Nanobody design against a bacterial four helix bundle protein

The target is a four helix bundle protein from bacteria, and the sequence may be one domain of it. The binder is a nanobody of 118 residues. The binding verdicts here come from scoring interfaces in predicted structures, not from measurement.

Target sequence: MATESPCTTQPCINRLVRKCSVRAARIRFLPRAFPAYRWGVSAYEDLDAFKACHELTLAVHRVAEKLEERDTTLSGYLWAAALCASSRIARGSGFRNRRMFAACVDRTLAALAEISYYLEMGYAMGLISKEERQELESLGGRALFYSMKLVMSLAGGSPNEPA

Starting binder sequence: EVQLQESGGGLVQAGGSLRLSCAASGSISSINFAGWYRQAPGKQREVVAVISSGGDTGYVDSVKGRFTISRDNAKNTVYLQMNSLKPEDTAVYYCNVKSFRGPFISEWGKGTLVTVSS

Folding the sequences together gives this model.
């Protein structure tokens, strides 16, 4: 059986048919509720996991912008992974099913692992400073913890119960 | 490359207490996430308690008020104090640690058996 393709080292164009894309596609956030029937409030913005991932995403963006002139490929993969980390939480919050939400957060965890790899590559190639790497690793550690905590909270409910 | 050594499991009567330890070795400089999980026979592994490098914690509802996760940062060791044990707590307990570094680290211990008799 073919495995799911994560947000990987491939250029963003190759990810158009995958769960996460950077350049050609927007995040698949599908708020279904007509105004009175949103499944809850704007819950993802209040989640510690989203806040931590969003902060990481913004910090990565600043580094990726500087990196683009030196290595557009690494910049693109790094930025794509950062967007994926945050956007999967936002996407997951649109599902009524807690298991589907948790599966989306698993994609956040995968993206965090990719960001860690890209930071190591950029540092090893002299493209990302030690200070930038350390800052992003600190933010990434927080994003990792709160994403794991979110998965934990989603596992505590009924498989069919909304978050 | 990081190895985990769990200890502290055993047989205890209901209402008793045990303290589990998970010592991390190797080159990990900090643990961003540590968690205790458990797996009863025939059931899926479930999370029990989690702790961040900064000391933030989380617990599954069935153990809140009875179990306490803690860590000793100097030793890279994570503890699970289990009080007021119930037969339902009988399981193999596993430690997992993750570190957001290149490379990304996610390691599991081999498990320690906790048996709570009635």

In its predicted pose, the starting design lays all three CDR loops across a largely nonpolar helical surface. In CDR3, binder Phe100 reaches deepest, touching target Leu112, Ile115, Ser116, Leu119, Glu137, Gly140 and Gly141, while Phe104 packs against Ala113, Ser116 and Leu144. Binder Arg101 and Gly102 add backbone hydrogen bonds to target Ser116. CDR1 supplies Asn32 on Gly141 and Phe33 on Phe145 and Met148. CDR2 covers Phe145 and Met152 with Val50, Ser52 and Asp56; Asp56 also hydrogen-bonds to Tyr146, and the backbone of Thr57 to Lys149.

1. The first design carries I51L, in CDR2. Binder Ile51 sits at the edge of the interface, with only slight contact to target Phe145. Predicted affinity is essentially unchanged, and the parent stays as it is. Leu51 grazes Phe145 just as Ile51 does, as might be expected when one aliphatic side chain replaces another of equal size.

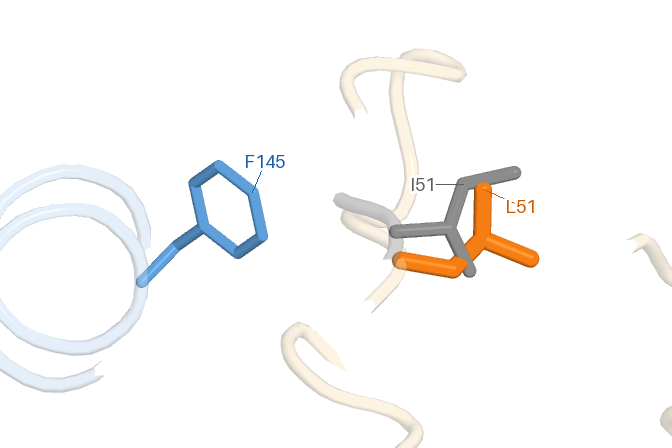
I51L beside target Phe145, with the old side chain in gray, the new one in orange and the target in blue. Each close-up shows one of several predicted models, with close polar atoms joined by dashes; the description keeps to bonds found in a majority of the models.

2. The next mutation is P103G, in CDR3. Binder Pro103 lies close to target Ser116 but makes little of it. Predicted binding is stronger, so P103G is carried forward into a new parent. The backbones of Gly103 and neighboring Phe104 now both hydrogen-bond to Ser116. A likely reason is that glycine, free of proline's rigid ring, lets the loop settle closer to the helix.

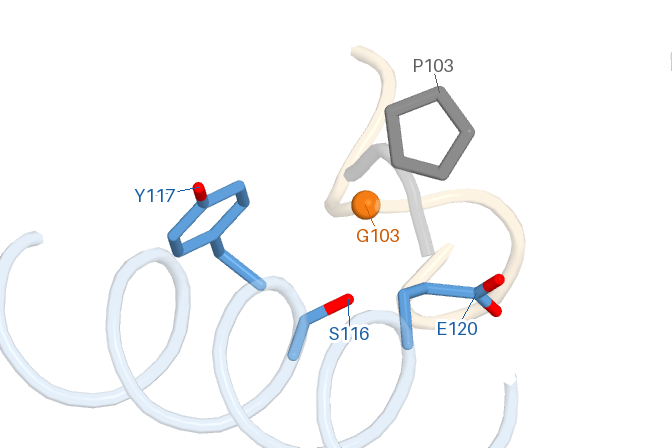
P103G near target Ser116, Tyr117 and Glu120.

3. This design combines F33G and F104S. In the parent, binder Phe33 packs on target Phe145 and Met148, while Phe104 packs on Leu112, Ala113, Ser116 and Leu144 and holds its backbone hydrogen bond to Ser116. Predicted affinity falls sharply, and the parent is kept. Neither new residue holds a steady contact with the target, and binder Lys98 also loses Leu144. Losing two aromatic side chains from a nonpolar surface probably costs a good deal, though the pair does not show which loss matters more.

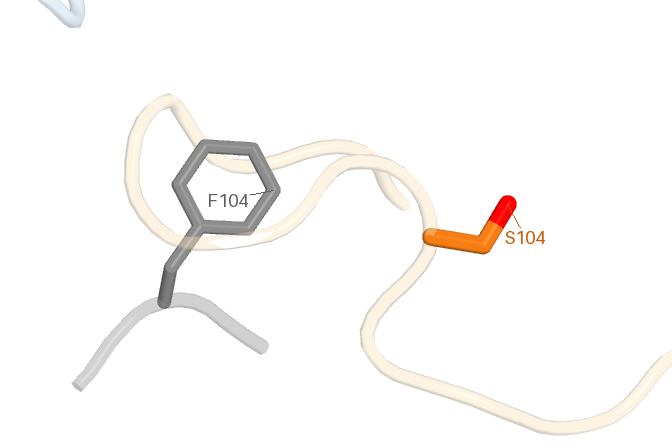
F104S, with the old binder laid onto the new pose and no target residue close enough to be drawn.

4. S52T is a small mutation in CDR2, adding one methyl group where binder Ser52 packs on target Phe145. Predicted binding is far weaker, and the parent stands. Thr52 still packs on Phe145, but the surroundings suffer: Asp56 loses its hydrogen bond to Tyr146, the backbone of Thr57 loses its own to Lys149, and Lys98 leaves Met148. The extra bulk may leave too little room for the loop to keep its place.

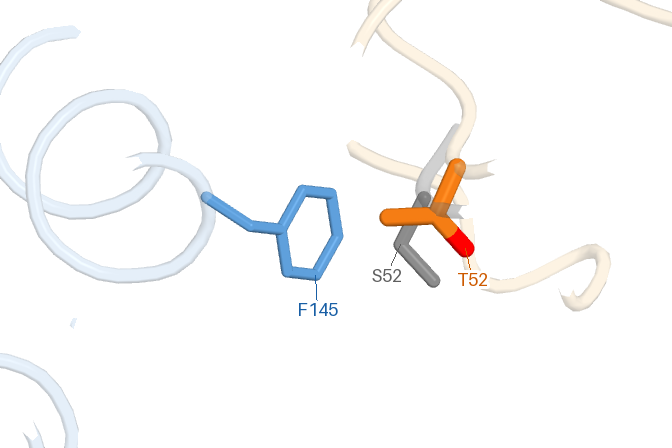
S52T against target Phe145.

5. F33M returns to CDR1, where binder Phe33 packs on target Phe145 and Met148. Predicted affinity rises, and Met33 joins P103G in the parent. Met33 keeps both contacts and adds Leu144, even though Asp56 gives up its hydrogen bond to Tyr146 and Lys98 its contact with Met148. Methionine's flexible, nonpolar chain probably fits among these side chains more easily than a rigid ring.

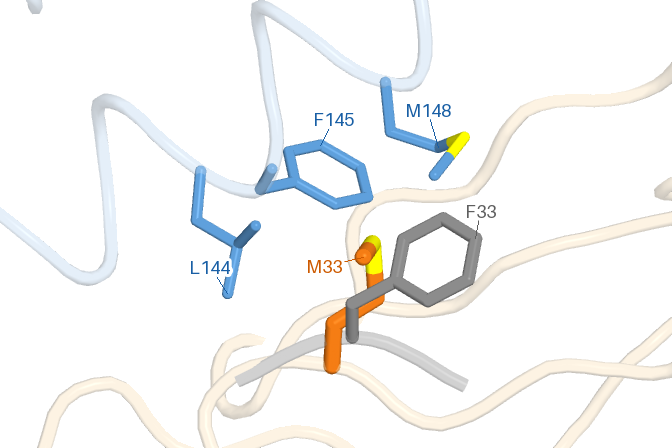
F33M among target Leu144, Phe145 and Met148.

6. G103Y places a large aromatic residue in CDR3, where the parent's Gly103 offers only a backbone hydrogen bond to target Ser116. Predicted binding is weaker, and Gly103 is retained. Tyr103 packs on Tyr117 and Glu120, and the backbone of Gly102 picks up a bond to Ser116. In exchange, Phe100 loses Leu119 and Arg101 loses its salt bridge with Glu137. The bulky side chain probably disturbs the loop more than its new contacts repay.

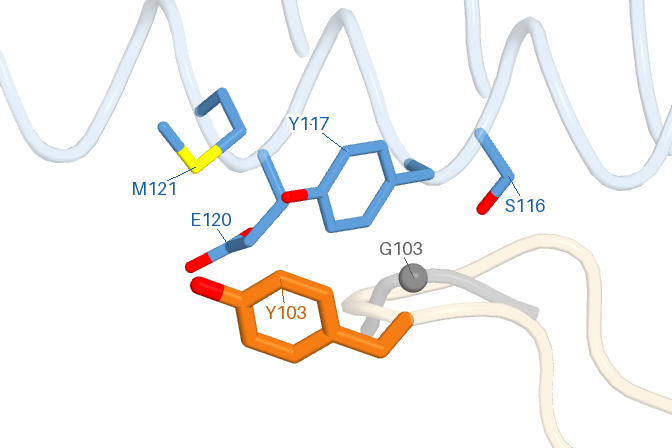
G103Y near target Ser116, Tyr117, Glu120 and Met121.

7. Here D56S in CDR2 is paired with F100V in CDR3. Binder Asp56 packs on target Phe145; Phe100 spans Leu112, Ile115, Ser116, Leu119, Glu137 and Gly140, with a backbone hydrogen bond to Ser116. Predicted affinity falls sharply, and neither mutation is kept. The model finds no placement it can trust, so there are no new contacts to read. Valine's smaller side chain may fill too little of the space Phe100 occupies, but the pairing leaves the blame unassigned.

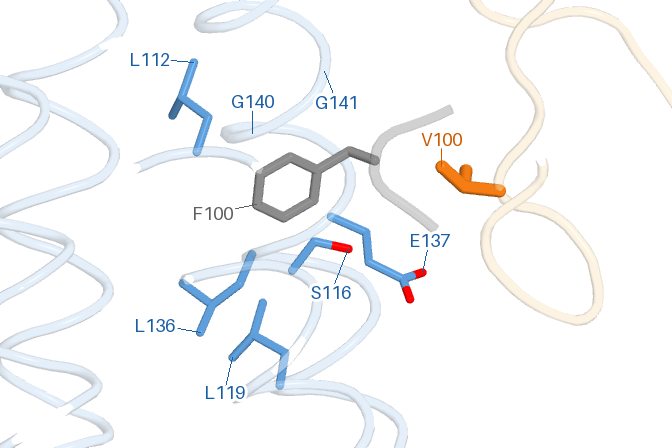
F100V laid onto the earlier design's pose, near target Leu112, Ser116, Leu119, Leu136, Glu137, Gly140 and Gly141.

8. N32T and F100H are made together. Binder Asn32 packs on target Gly141, and Phe100 has the same broad set of contacts as before. Predicted binding is weaker, and the parent holds. Thr32 stays on Gly141, whereas His100 only skims Ser116 and Glu137. Arg101 loses both its packing and its salt bridge with Glu137, despite a new backbone bond from Gly102 to Glu120 and new packing of Phe104 on Gly140. Histidine is more polar than phenylalanine and probably suits this greasy stretch less well, though the two mutations are not separated.

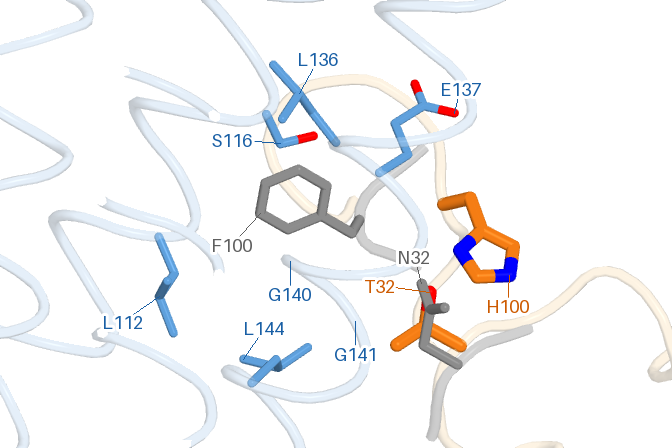
F100H and N32T near target Leu112, Ser116, Leu136, Glu137, Gly140, Gly141 and Leu144.

9. M33N exchanges a nonpolar side chain for a polar one, where binder Met33 packs on target Leu144, Phe145 and Met148. Predicted affinity falls sharply, and Met33 stays. The Asn33 side chain hydrogen-bonds to the backbone of Gly141, and Asp56 regains its bond to Tyr146, yet only Phe145 remains as a packing partner for residue 33. Binder Val60 also loses Met152, and Phe100 loses Leu119. Burying a polar group among nonpolar side chains probably costs more than the hydrogen bonds return.

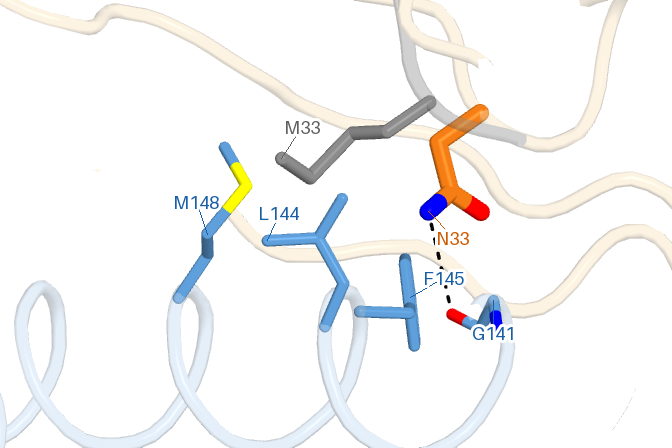
M33N near target Gly141, Leu144, Phe145 and Met148.

10. N32I tests a greasy side chain at the CDR1 position where binder Asn32 packs on target Gly141. Predicted binding is weaker, and Asn32 remains. Ile32 still packs on Gly141, but Val60 loses Met152, and Phe100 loses both Leu119 and its backbone bond to Ser116. The bulkier, branched side chain may push its neighbors slightly out of place.

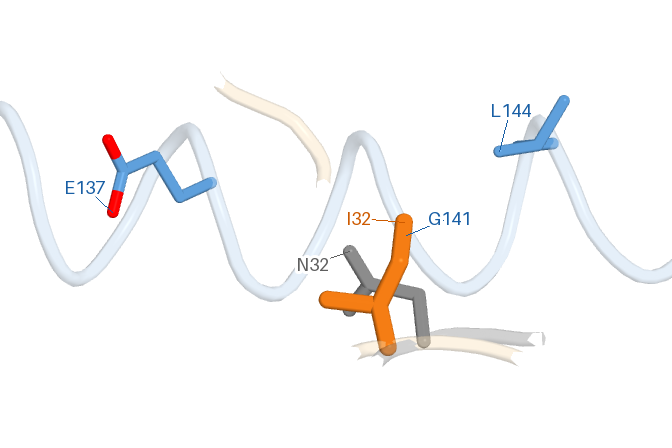
N32I near target Glu137, Gly141 and Leu144.

11. G102P puts a rigid residue into CDR3, where binder Gly102 lies near target Glu120, Arg133 and Glu137 without firm contact. Predicted affinity falls, and the parent is unchanged. Pro102 does pack on Glu120, but Phe100 loses Leu119 and Arg101 its salt bridge with Glu137. Proline's ring probably limits the shapes this loop can adopt.

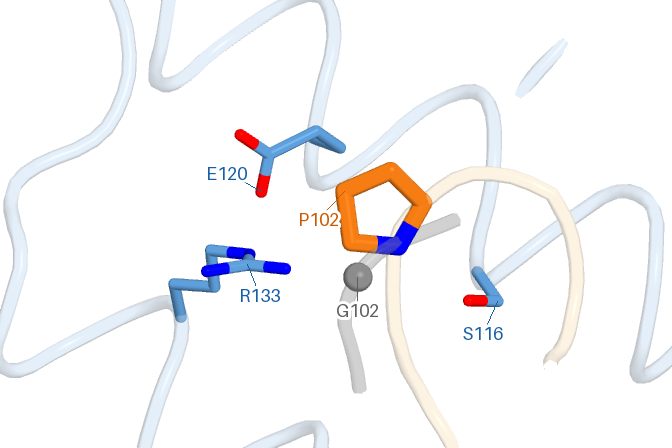
G102P near target Ser116, Glu120 and Arg133.

12. Y59R lies at the margin of CDR2, where binder Tyr59 has only a light touch on target Met152. Predicted binding is about the same, and the parent keeps Tyr59. Arg59 makes the same light touch, so a change from aromatic to charged seems to matter little at this edge.

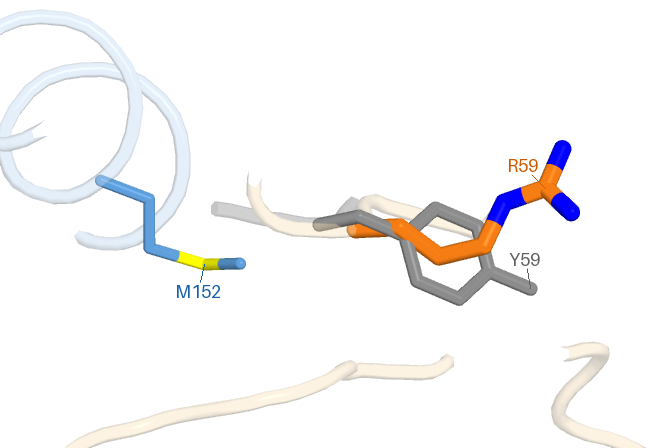
Y59R beside target Met152.

13. M33K and F100Y alter two central positions at once: binder Met33 on target Leu144, Phe145 and Met148, and Phe100 on its broad patch around Ser116 and Gly140. Predicted affinity falls sharply, and both mutations are dropped. Again the model offers no dependable pose, so no contacts can be compared. A charged lysine among nonpolar side chains is a plausible cause, but the added hydroxyl of Tyr100 cannot be ruled out.

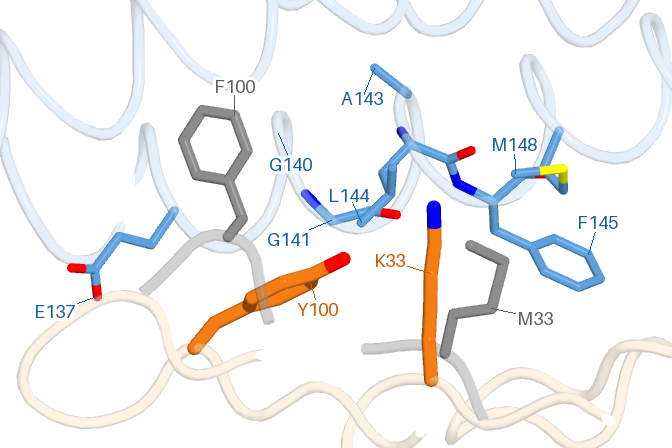
F100Y and M33K laid onto the earlier design's pose, near target Glu137, Gly140, Gly141, Ala143, Leu144, Phe145 and Met148.

14. M33W offers the largest aromatic side chain in place of binder Met33, which packs on target Leu144, Phe145 and Met148. Predicted binding is weaker, and Met33 stays. Trp33 keeps Phe145 and Met148 but loses Leu144, while Phe100 gains Gly141. The side chain is nonpolar enough, so its size and rigidity are the likelier problem.

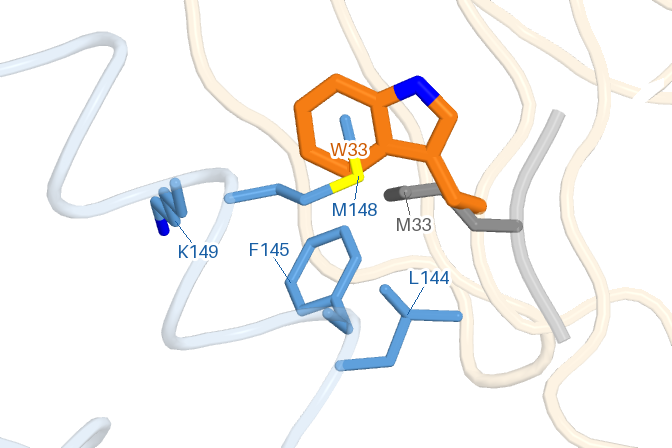
M33W near target Leu144, Phe145, Met148 and Lys149.

15. N32D and F100L arrive together. Binder Asn32 packs on target Gly141; Phe100 packs on Leu112, Ile115, Ser116, Leu119, Glu137 and Gly140 and has its backbone bond to Ser116. Predicted affinity rises, and both mutations enter the parent. Asp32 remains on Gly141. Leu100 keeps Leu112, Ser116, Gly140 and the backbone bond, and adds Leu144, while the backbone of Gly102 gains a bond to Glu137. Yet Arg101 loses its salt bridge with Glu137, and Phe104 loses its packing on Ser116 and Leu144. The contacts do not clearly explain the gain, nor which mutation brings it.

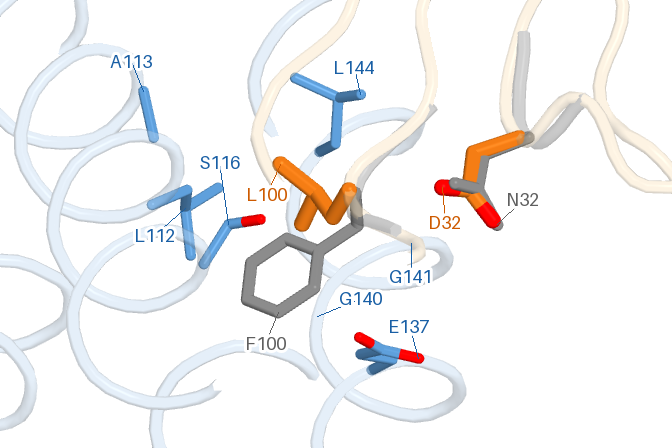
F100L and N32D near target Leu112, Ala113, Ser116, Glu137, Gly140, Gly141 and Leu144.

16. V50Y enlarges a CDR2 side chain where binder Val50 packs on target Phe145 and Met152. Predicted binding is far weaker, and Val50 is kept. Tyr50 holds both contacts and adds Lys149, but Val60 loses Met152. The large ring probably crowds a spot that suits a compact side chain.

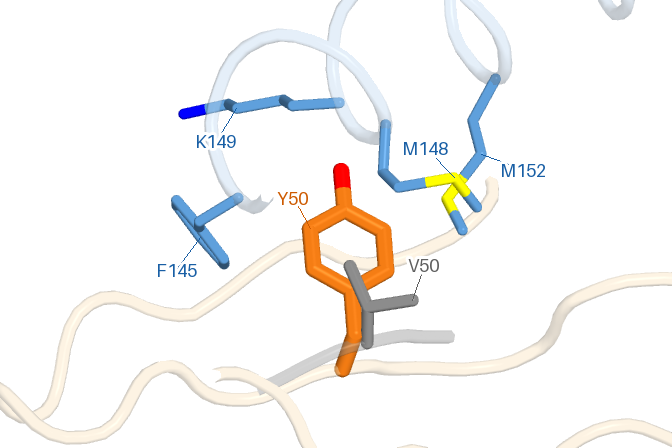
V50Y near target Phe145, Met148, Lys149 and Met152.

The best design overall is therefore the parent from design 15, carrying N32D, F33M, F100L and P103G. Its predicted binding is far stronger than that of the starting design, and its modelled interface is confident.

Final binder sequence: EVQLQESGGGLVQAGGSLRLSCAASGSISSIDMAGWYRQAPGKQREVVAVISSGGDTGYVDSVKGRFTISRDNAKNTVYLQMNSLKPEDTAVYYCNVKSLRGGFISEWGKGTLVTVSS

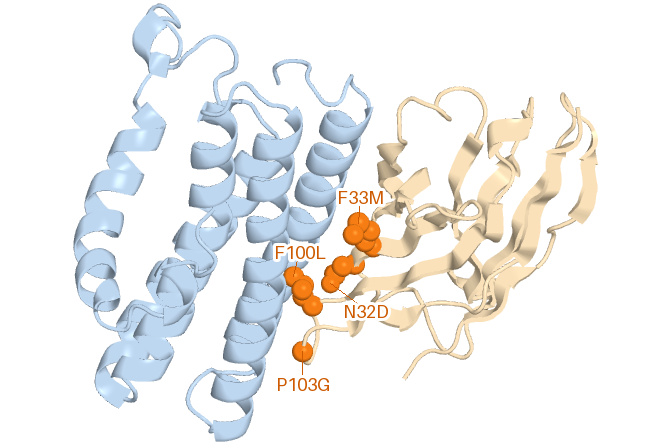
The whole final complex, with the target in pale blue, the binder in pale orange and the side chains that differ from the start as orange spheres.

For this target, the predictions favor a nonpolar binder surface over Leu112, Leu144, Phe145, Met148 and Met152, joined to a flexible CDR3 beside Ser116 and Glu137. Position 33 carries much of the interface and favors methionine: phenylalanine serves less well, tryptophan seems too large, and asparagine too polar. Lysine and glycine also fare badly there, but only in paired designs. Position 50 favors compact valine over tyrosine, and position 52 favors serine over even the slightly larger threonine.

In CDR3, glycine is favored at 102 over proline, and at 103 over both proline and tyrosine, so stiffness and bulk are best avoided there. Leucine at 100 and aspartate at 32 belong to the best design, but they arrived together, and every other change at 100 was also paired, so their separate worth is open. Isoleucine at 32, tested alone, is disfavored. Phenylalanine at 104 is worth keeping, with the caution that its only replacement came alongside another mutation. Positions 51 and 59, at the rim, tolerate the changes tried and offer little predicted leverage.